Substitutions in a minibinder directed at catalase

The target is catalase, represented by this sequence: MEDKVKNFIGHFKTITNHKLLVMKYCFRVGLYKQGILHDLSKYTWVEFSTGIKYYRGTVSPNGIQKLEEGYSMAWLHHKGRNKHHFEYWIDYGVREEEGLKGMKMPDKYVVEMFIDRMCASKNYLKDQYTNSSPLEYYNARKEYYVMNESSRELLESLLNKLATEGEVCTLKYIKEILK

The starting design is a 64-residue minibinder: MSEEEKQRALERFAAAVGFTVKEAYEAFQEIAKDLGFTYEEVLELATGHATLSEVMFRRARAAQ

Computed backbone of the complex, before any changes:
Amino acid sequence: MEDKVKNFIGHFKTITNHKLLVMKYCFRVGLYKQGILHDLSKYTWVEFSTGIKYYRGTVSPNGIQKLEEGYSMAWLHHKGRNKHHFEYWIDYGVREEEGLKGMKMPDKYVVEMFIDRMCASKNYLKDQYTNSSPLEYYNARKEYYVMNESSRELLESLLNKLATEGEVCTLKYIKEILK
Amino acid sequence: MSEEEKQRALERFAAAVGFTVKEAYEAFQEIAKDLGFTYEEVLELATGHATLSEVMFRRARAAQ
Repeated sequence: MEDKVKNFIGHFKTITNHKLLVMKYCFRVGLYKQGILHDLSKYTWVEFSTGIKYYRGTVSPNGIQKLEEGYSMAWLHHKGRNKHHFEYWIDYGVREEEGLKGMKMPDKYVVEMFIDRMCASKNYLKDQYTNSSPLEYYNARKEYYVMNESSRELLESLLNKLATEGEVCTLKYIKEILK
Repeated sequence: MSEEEKQRALERFAAAVGFTVKEAYEAFQEIAKDLGFTYEEVLELATGHATLSEVMFRRARAAQ
């Protein structure tokens, strides 16, 4: 089997398993439309072809594309169409000197972002996954995020609750805040 | 999809990605097996004839 065919199989399974897992958790907290629509853009040719070319099984193909090409068209396409990525919400501030800022995300998209990150951690870490894994990944990278403070606080509260109180309690809490 | 439509879709997909038709067929079969989907469902997803949402709704109706 050629490496290209192997990459296709691996990538297809990875994005589909991830989407199904995210959809399951979204449904548990009442985000039915968001669960159904999560990551459908990954099946478009511009995003999917990057998976065929750059799938490695342990890291994002978009990250490999960026390393090899200097930017990732697949990532630019993805973040511009998916409201559960904080990068969708980056815009200029009111004053020119403020530069780029994170705009407040609706809570339902912060929740979807949390679920997406939890599911991605489960998928990549497998039997090494713990309830602290999503928080640890976030903490290692948070200083580079351009995210609204209110949205950041909500995301952090969910990550910390997962790490300290577990999944069941966190999903119950999410259902309360989305009422 | 008719058998003829499925074969043409398979052939077009294989040509577009640079696979032989045999490679594409076997890849779809492997994906179907591993995900618990039918070959046709994988074909439809990969070729854009259905979205994952449409496939999942169809499966839910068939289970009634």

All structures and effects described here are computed predictions, and none has been confirmed by experiment.

Round 1 changes methionine 56 to phenylalanine in the binder's fourth helix, and the variant outperforms the starting design in predicted binding. Met56 contacts only target Leu20, whereas Phe56 also reaches Thr16, Lys19, Leu40 and Tyr43. The ring probably fills a largely nonpolar hollow that methionine leaves partly empty. Elsewhere, binder Phe37, Val42 and Leu45 pick up target Leu20, Phe12 and Tyr43, respectively, while binder Leu52 gives up Thr16 and Lys19. This variant becomes the parent, the design on which further substitutions are made.

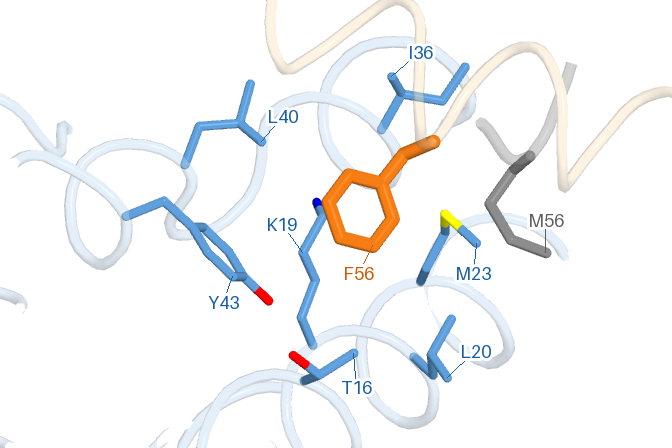
Methionine 56 to phenylalanine, with the old side chain in gray, the new one in orange, and target residues including Leu20, Leu40 and Tyr43 in blue. These views use one predicted model apiece and draw its polar contacts as dashes; the description keeps to bonds found in a majority of the models.

Round 2 combines glutamate 30 to arginine, arginine 58 to glutamate and arginine 59 to lysine. Affinity is estimated to be far lower than the parent's. In the parent, Glu30 of the second helix rests against target Ile9, while Arg58 and Arg59 of the fourth make no consistent target contact. The variant cannot be placed reliably on the target, and the loss cannot be assigned to any one substitution.

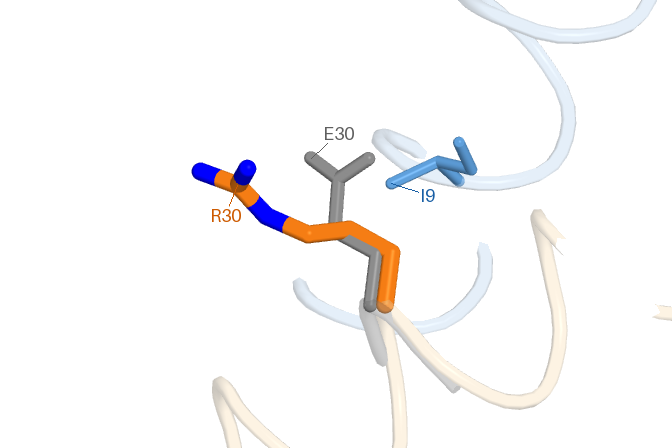
Glutamate 30 to arginine, beside target Ile9.

In round 3, glutamate 30 to arginine alone leaves the binder's predicted hold looser than the parent's. Arg30 still meets target Ile9, and binder Phe56 and Ala60 gain contact with target Met23, so the contacts do not explain the decline. One possibility is that a positive charge is poorly suited to a target helix that carries Lys13 a turn beyond Ile9.

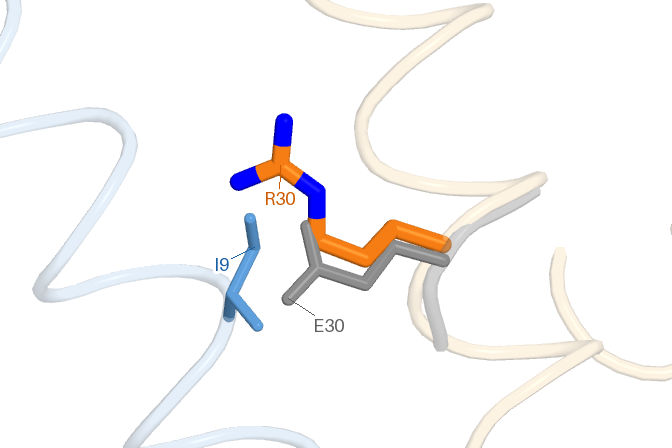
Glutamate 30 to arginine, with target Ile9 drawn.

Round 4 introduces lysine 6 to methionine, isoleucine 31 to alanine and aspartate 34 to serine. With these, the prediction is that the binder may well bind far less avidly. Binder Lys6, in the first helix, has no regular partner, but in the second helix Ile31 lies against target Phe8, Ile9 and Phe12, and Asp34 forms a salt bridge with target Lys13. No dependable bound arrangement emerges for the variant. Lost hydrophobic bulk and a lost charge pair are both plausible causes, which this round does not separate.

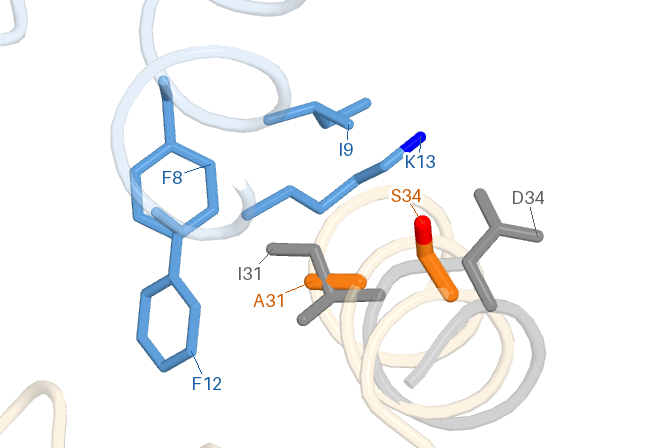
Isoleucine 31 to alanine and aspartate 34 to serine, with the variant laid onto the parent's pose beside target Phe8, Ile9, Phe12 and Lys13.

Round 5 sets the leucine 35 to tryptophan variant against the parent, and its computed binding is far inferior. Leu35, in the binder's second helix, sits among target Phe12, Lys13 and Thr16. The variant's position on the target is unresolved, but the much larger indole ring probably does not fit the space that leucine occupies.

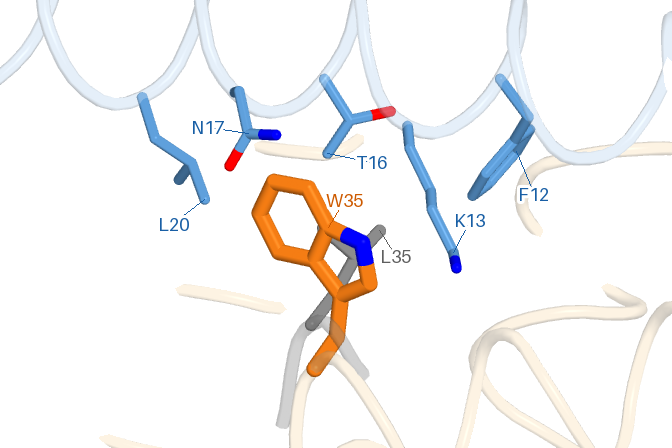
Leucine 35 to tryptophan, among target Phe12, Lys13, Thr16, Asn17 and Leu20.

Round 6 changes aspartate 34 to proline, and as a result much predicted affinity is lost. Proline cannot form the parent's salt bridge with target Lys13, and it lacks the backbone amide hydrogen that helps maintain a helix. Either effect could matter, and the modelled complex is too uncertain to distinguish them.

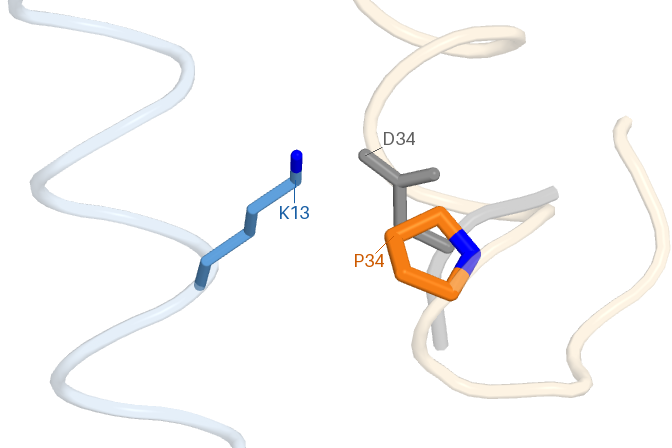
Aspartate 34 to proline, next to target Lys13.

In round 7, the phenylalanine 13 to isoleucine variant underperforms the parent in predicted binding by a wide margin. Phe13 extends from the binder's first helix to target Phe8, whereas the Ile13 variant has no well-defined placement. A shorter, branched side chain presumably cannot reproduce the contact between aromatic rings, even though it is also hydrophobic.

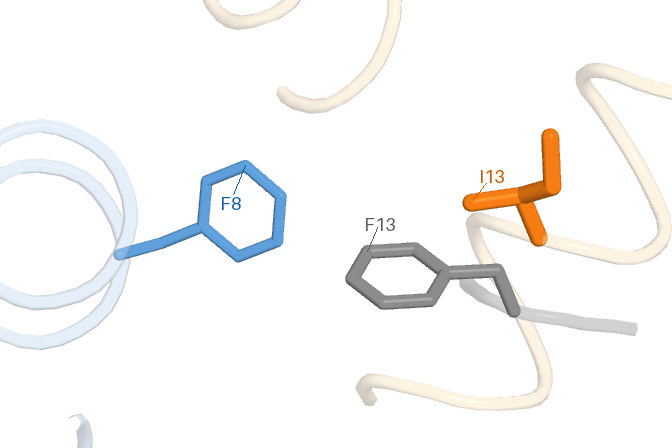
Phenylalanine 13 to isoleucine, facing target Phe8.

Round 8 combines glutamate 30 to arginine, glutamate 44 to lysine and leucine 45 to methionine. Affinity is estimated to be higher than the parent's. Arg30 only grazes target Ile9. In the binder's third helix, position 44 has no consistent target contact before or after, and Met45 keeps leucine's partners, target Phe12 and Tyr43. New contacts appear elsewhere, with binder Phe13, Glu23 and Arg59 meeting target Phe48, Met1 and Leu20, respectively. Since Arg30 alone is unfavorable, the gain probably involves Lys44, Met45 or the combination, perhaps through a small shift in how the binder sits. All three substitutions pass into the new parent.

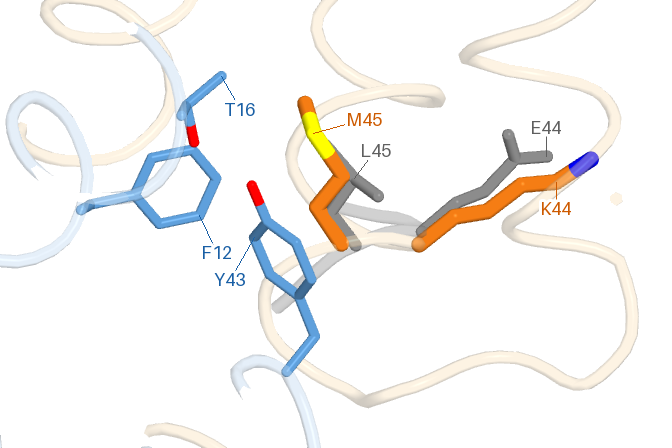
Leucine 45 to methionine and glutamate 44 to lysine, with target Phe12, Thr16 and Tyr43.

In round 9, phenylalanine 13 to tyrosine, phenylalanine 37 to leucine and phenylalanine 56 to methionine together leave the modelled hold far looser. Tyr13 keeps target Phe8 but loses Phe48. Leu37, in a binder loop, no longer reaches target Thr16 or Leu20. Met56 only brushes target Leu20, where Phe56 also engages Lys19, Leu40 and Tyr43. Binder Leu52 trades target Leu40 and Tyr43 for Thr16, and binder Arg59 loses Leu20, although binder Arg30 and Thr51 gain contact with Ile9 and Leu40, respectively. Reduced aromatic packing is a likely cause, with each substitution's share unknown.

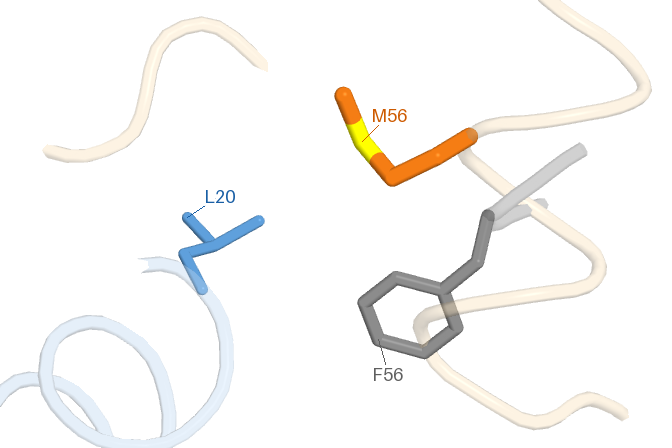
Phenylalanine 56 to methionine near target Leu20, with the parent laid onto the variant's pose.

Round 10 changes arginine 12 to serine, with which the binder may well bind less avidly, according to the prediction. Neither residue at this first-helix position contacts the target consistently, so the interface offers no explanation. Serine's lower tendency to form helices might contribute.

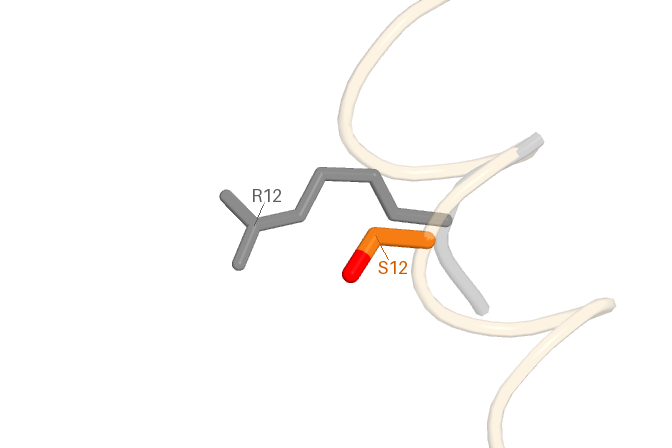
Arginine 12 to serine, with no target residue near enough to draw.

Round 11 compares phenylalanine 56 to methionine alone with the parent, and predicted binding is found to be far inferior. The ring that spans target Lys19, Leu20, Leu40 and Tyr43 is removed, and the binder no longer adopts a clear position on the target. This substitution is thus sufficient for a large loss, in agreement with round 1, although it does not show that the other substitutions of round 9 are harmless.

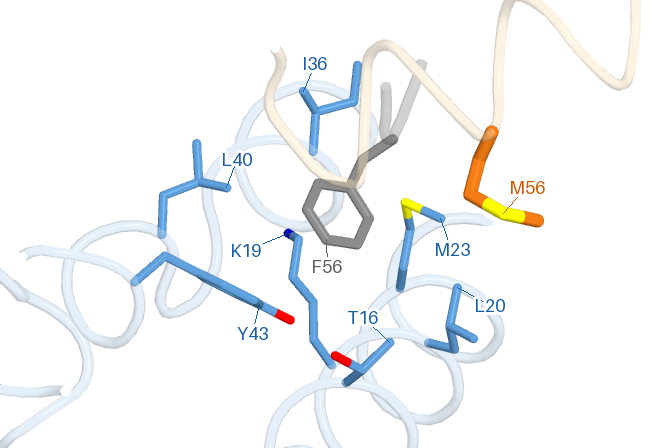
Phenylalanine 56 to methionine, with target residues including Lys19, Leu20, Leu40 and Tyr43.

Round 12 changes glutamate 23 to glutamine in the second helix, and as a result a great deal of predicted affinity is gained. Glu23 contacts target Met1 and Val5, while Gln23 retains only Val5, so added packing does not account for the effect. A neutral amide of similar size may be easier to accommodate beside nonpolar Val5 than a carboxylate, which is costly to remove from water. Gln23 is carried forward in the new parent.

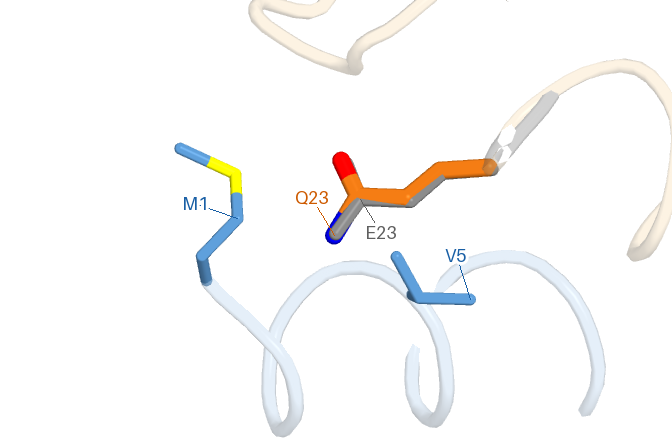
Glutamate 23 to glutamine, beside target Met1 and Val5.

In round 13, the phenylalanine 57 to methionine variant roughly parallels the parent in computed binding. Both side chains reach target Ile36 from the fourth helix, which suggests that this contact, unlike that of neighboring binder position 56, does not depend on a ring. The parent keeps Phe57.

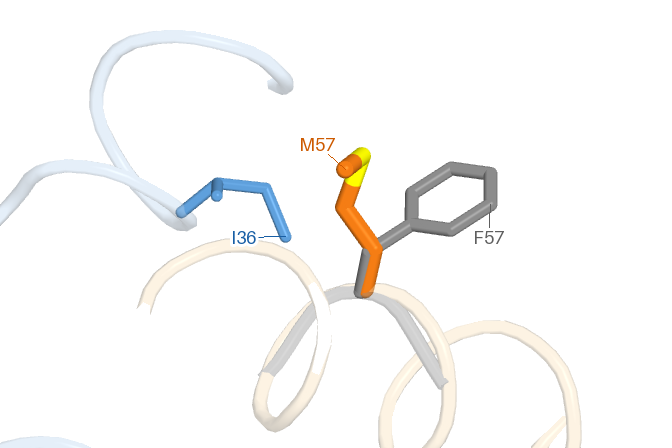
Phenylalanine 57 to methionine, next to target Ile36.

In round 14, arginine 30 to lysine leaves the predicted hold looser than the parent's. Lys30 makes fuller contact with target Ile9 than Arg30 does, but brings its positive charge close to target Lys13. Repulsion may outweigh the added contact, a reading consistent with the advantage of glutamate over arginine in round 3.

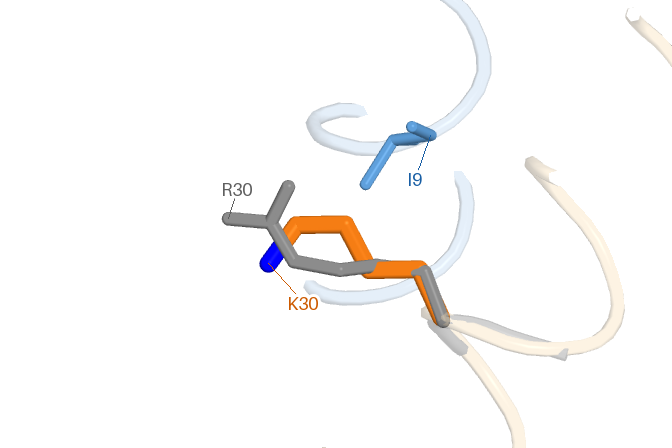
Arginine 30 to lysine, beside target Ile9.

Round 15 changes alanine 27 to isoleucine in the second helix, and affinity is estimated to be lower than the parent's. Ala27 lies against target Phe8 and Ile9, and Ile27 adds Val5. However, binder Ile31 loses target Ile9, while binder Arg30 settles against it and comes near the like charge of target Lys13. The larger side chain appears to gain its contact at the expense of its neighbors, and Ala27 is retained.

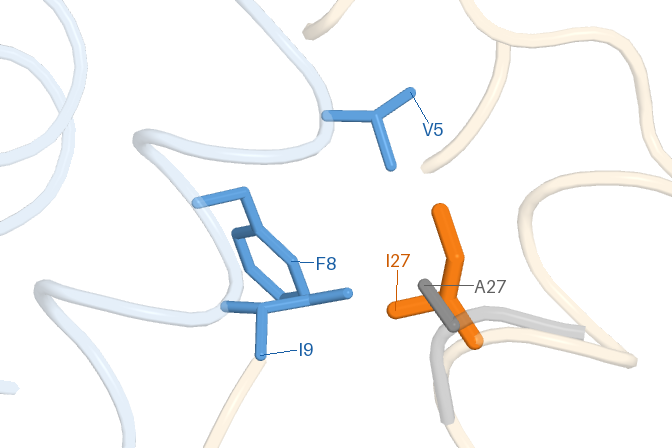
Alanine 27 to isoleucine, with target Val5, Phe8 and Ile9.

The best design overall is the round 12 variant, which differs from the start by Gln23, Arg30, Lys44, Met45 and Phe56. Its interface is modelled with confidence, and its predicted binding is far better than that of the starting design.

Its sequence is: MSEEEKQRALERFAAAVGFTVKQAYEAFQRIAKDLGFTYEEVLKMATGHATLSEVFFRRARAAQ

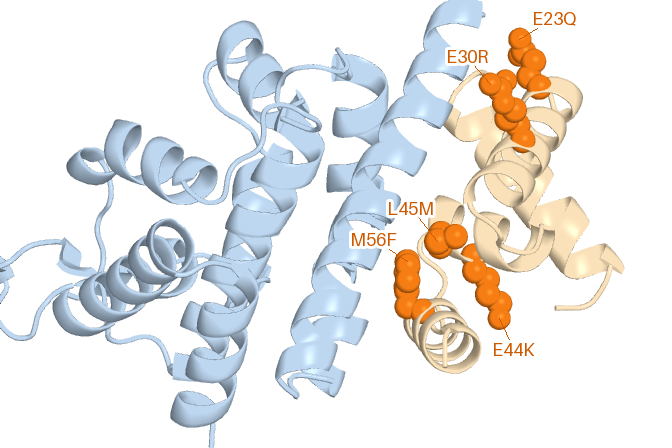
The whole final complex, with the target in pale blue, the binder in pale orange and the side chains that differ from the start as orange spheres.

The predictions favor a binder that covers this target's helical, largely hydrophobic surface with side chains of closely matched size. Phenylalanine is preferred at binder position 56, across target Lys19, Leu20, Leu40 and Tyr43, and at position 13, against target Phe8 and Phe48. Along the target ridge of Phe8, Ile9, Phe12 and Thr16, they favor a small residue at binder position 27 and leucine at 35. Binder Ile31, Phe37 and Met45 also cover this ridge, although those positions are varied only alongside others. Position 57 accepts either phenylalanine or methionine against target Ile36.

Among polar residues, the predictions favor neutral glutamine at binder position 23 beside target Val5, and support keeping Asp34 paired with target Lys13. They disfavor extra bulk at binder positions 27 and 35, loss of the rings at 13 and 56, proline at 34 and serine at 12. Positive charge at position 30 also appears unfavorable, since Arg30 enters the best design only as part of a combination and lowers predicted affinity when introduced alone.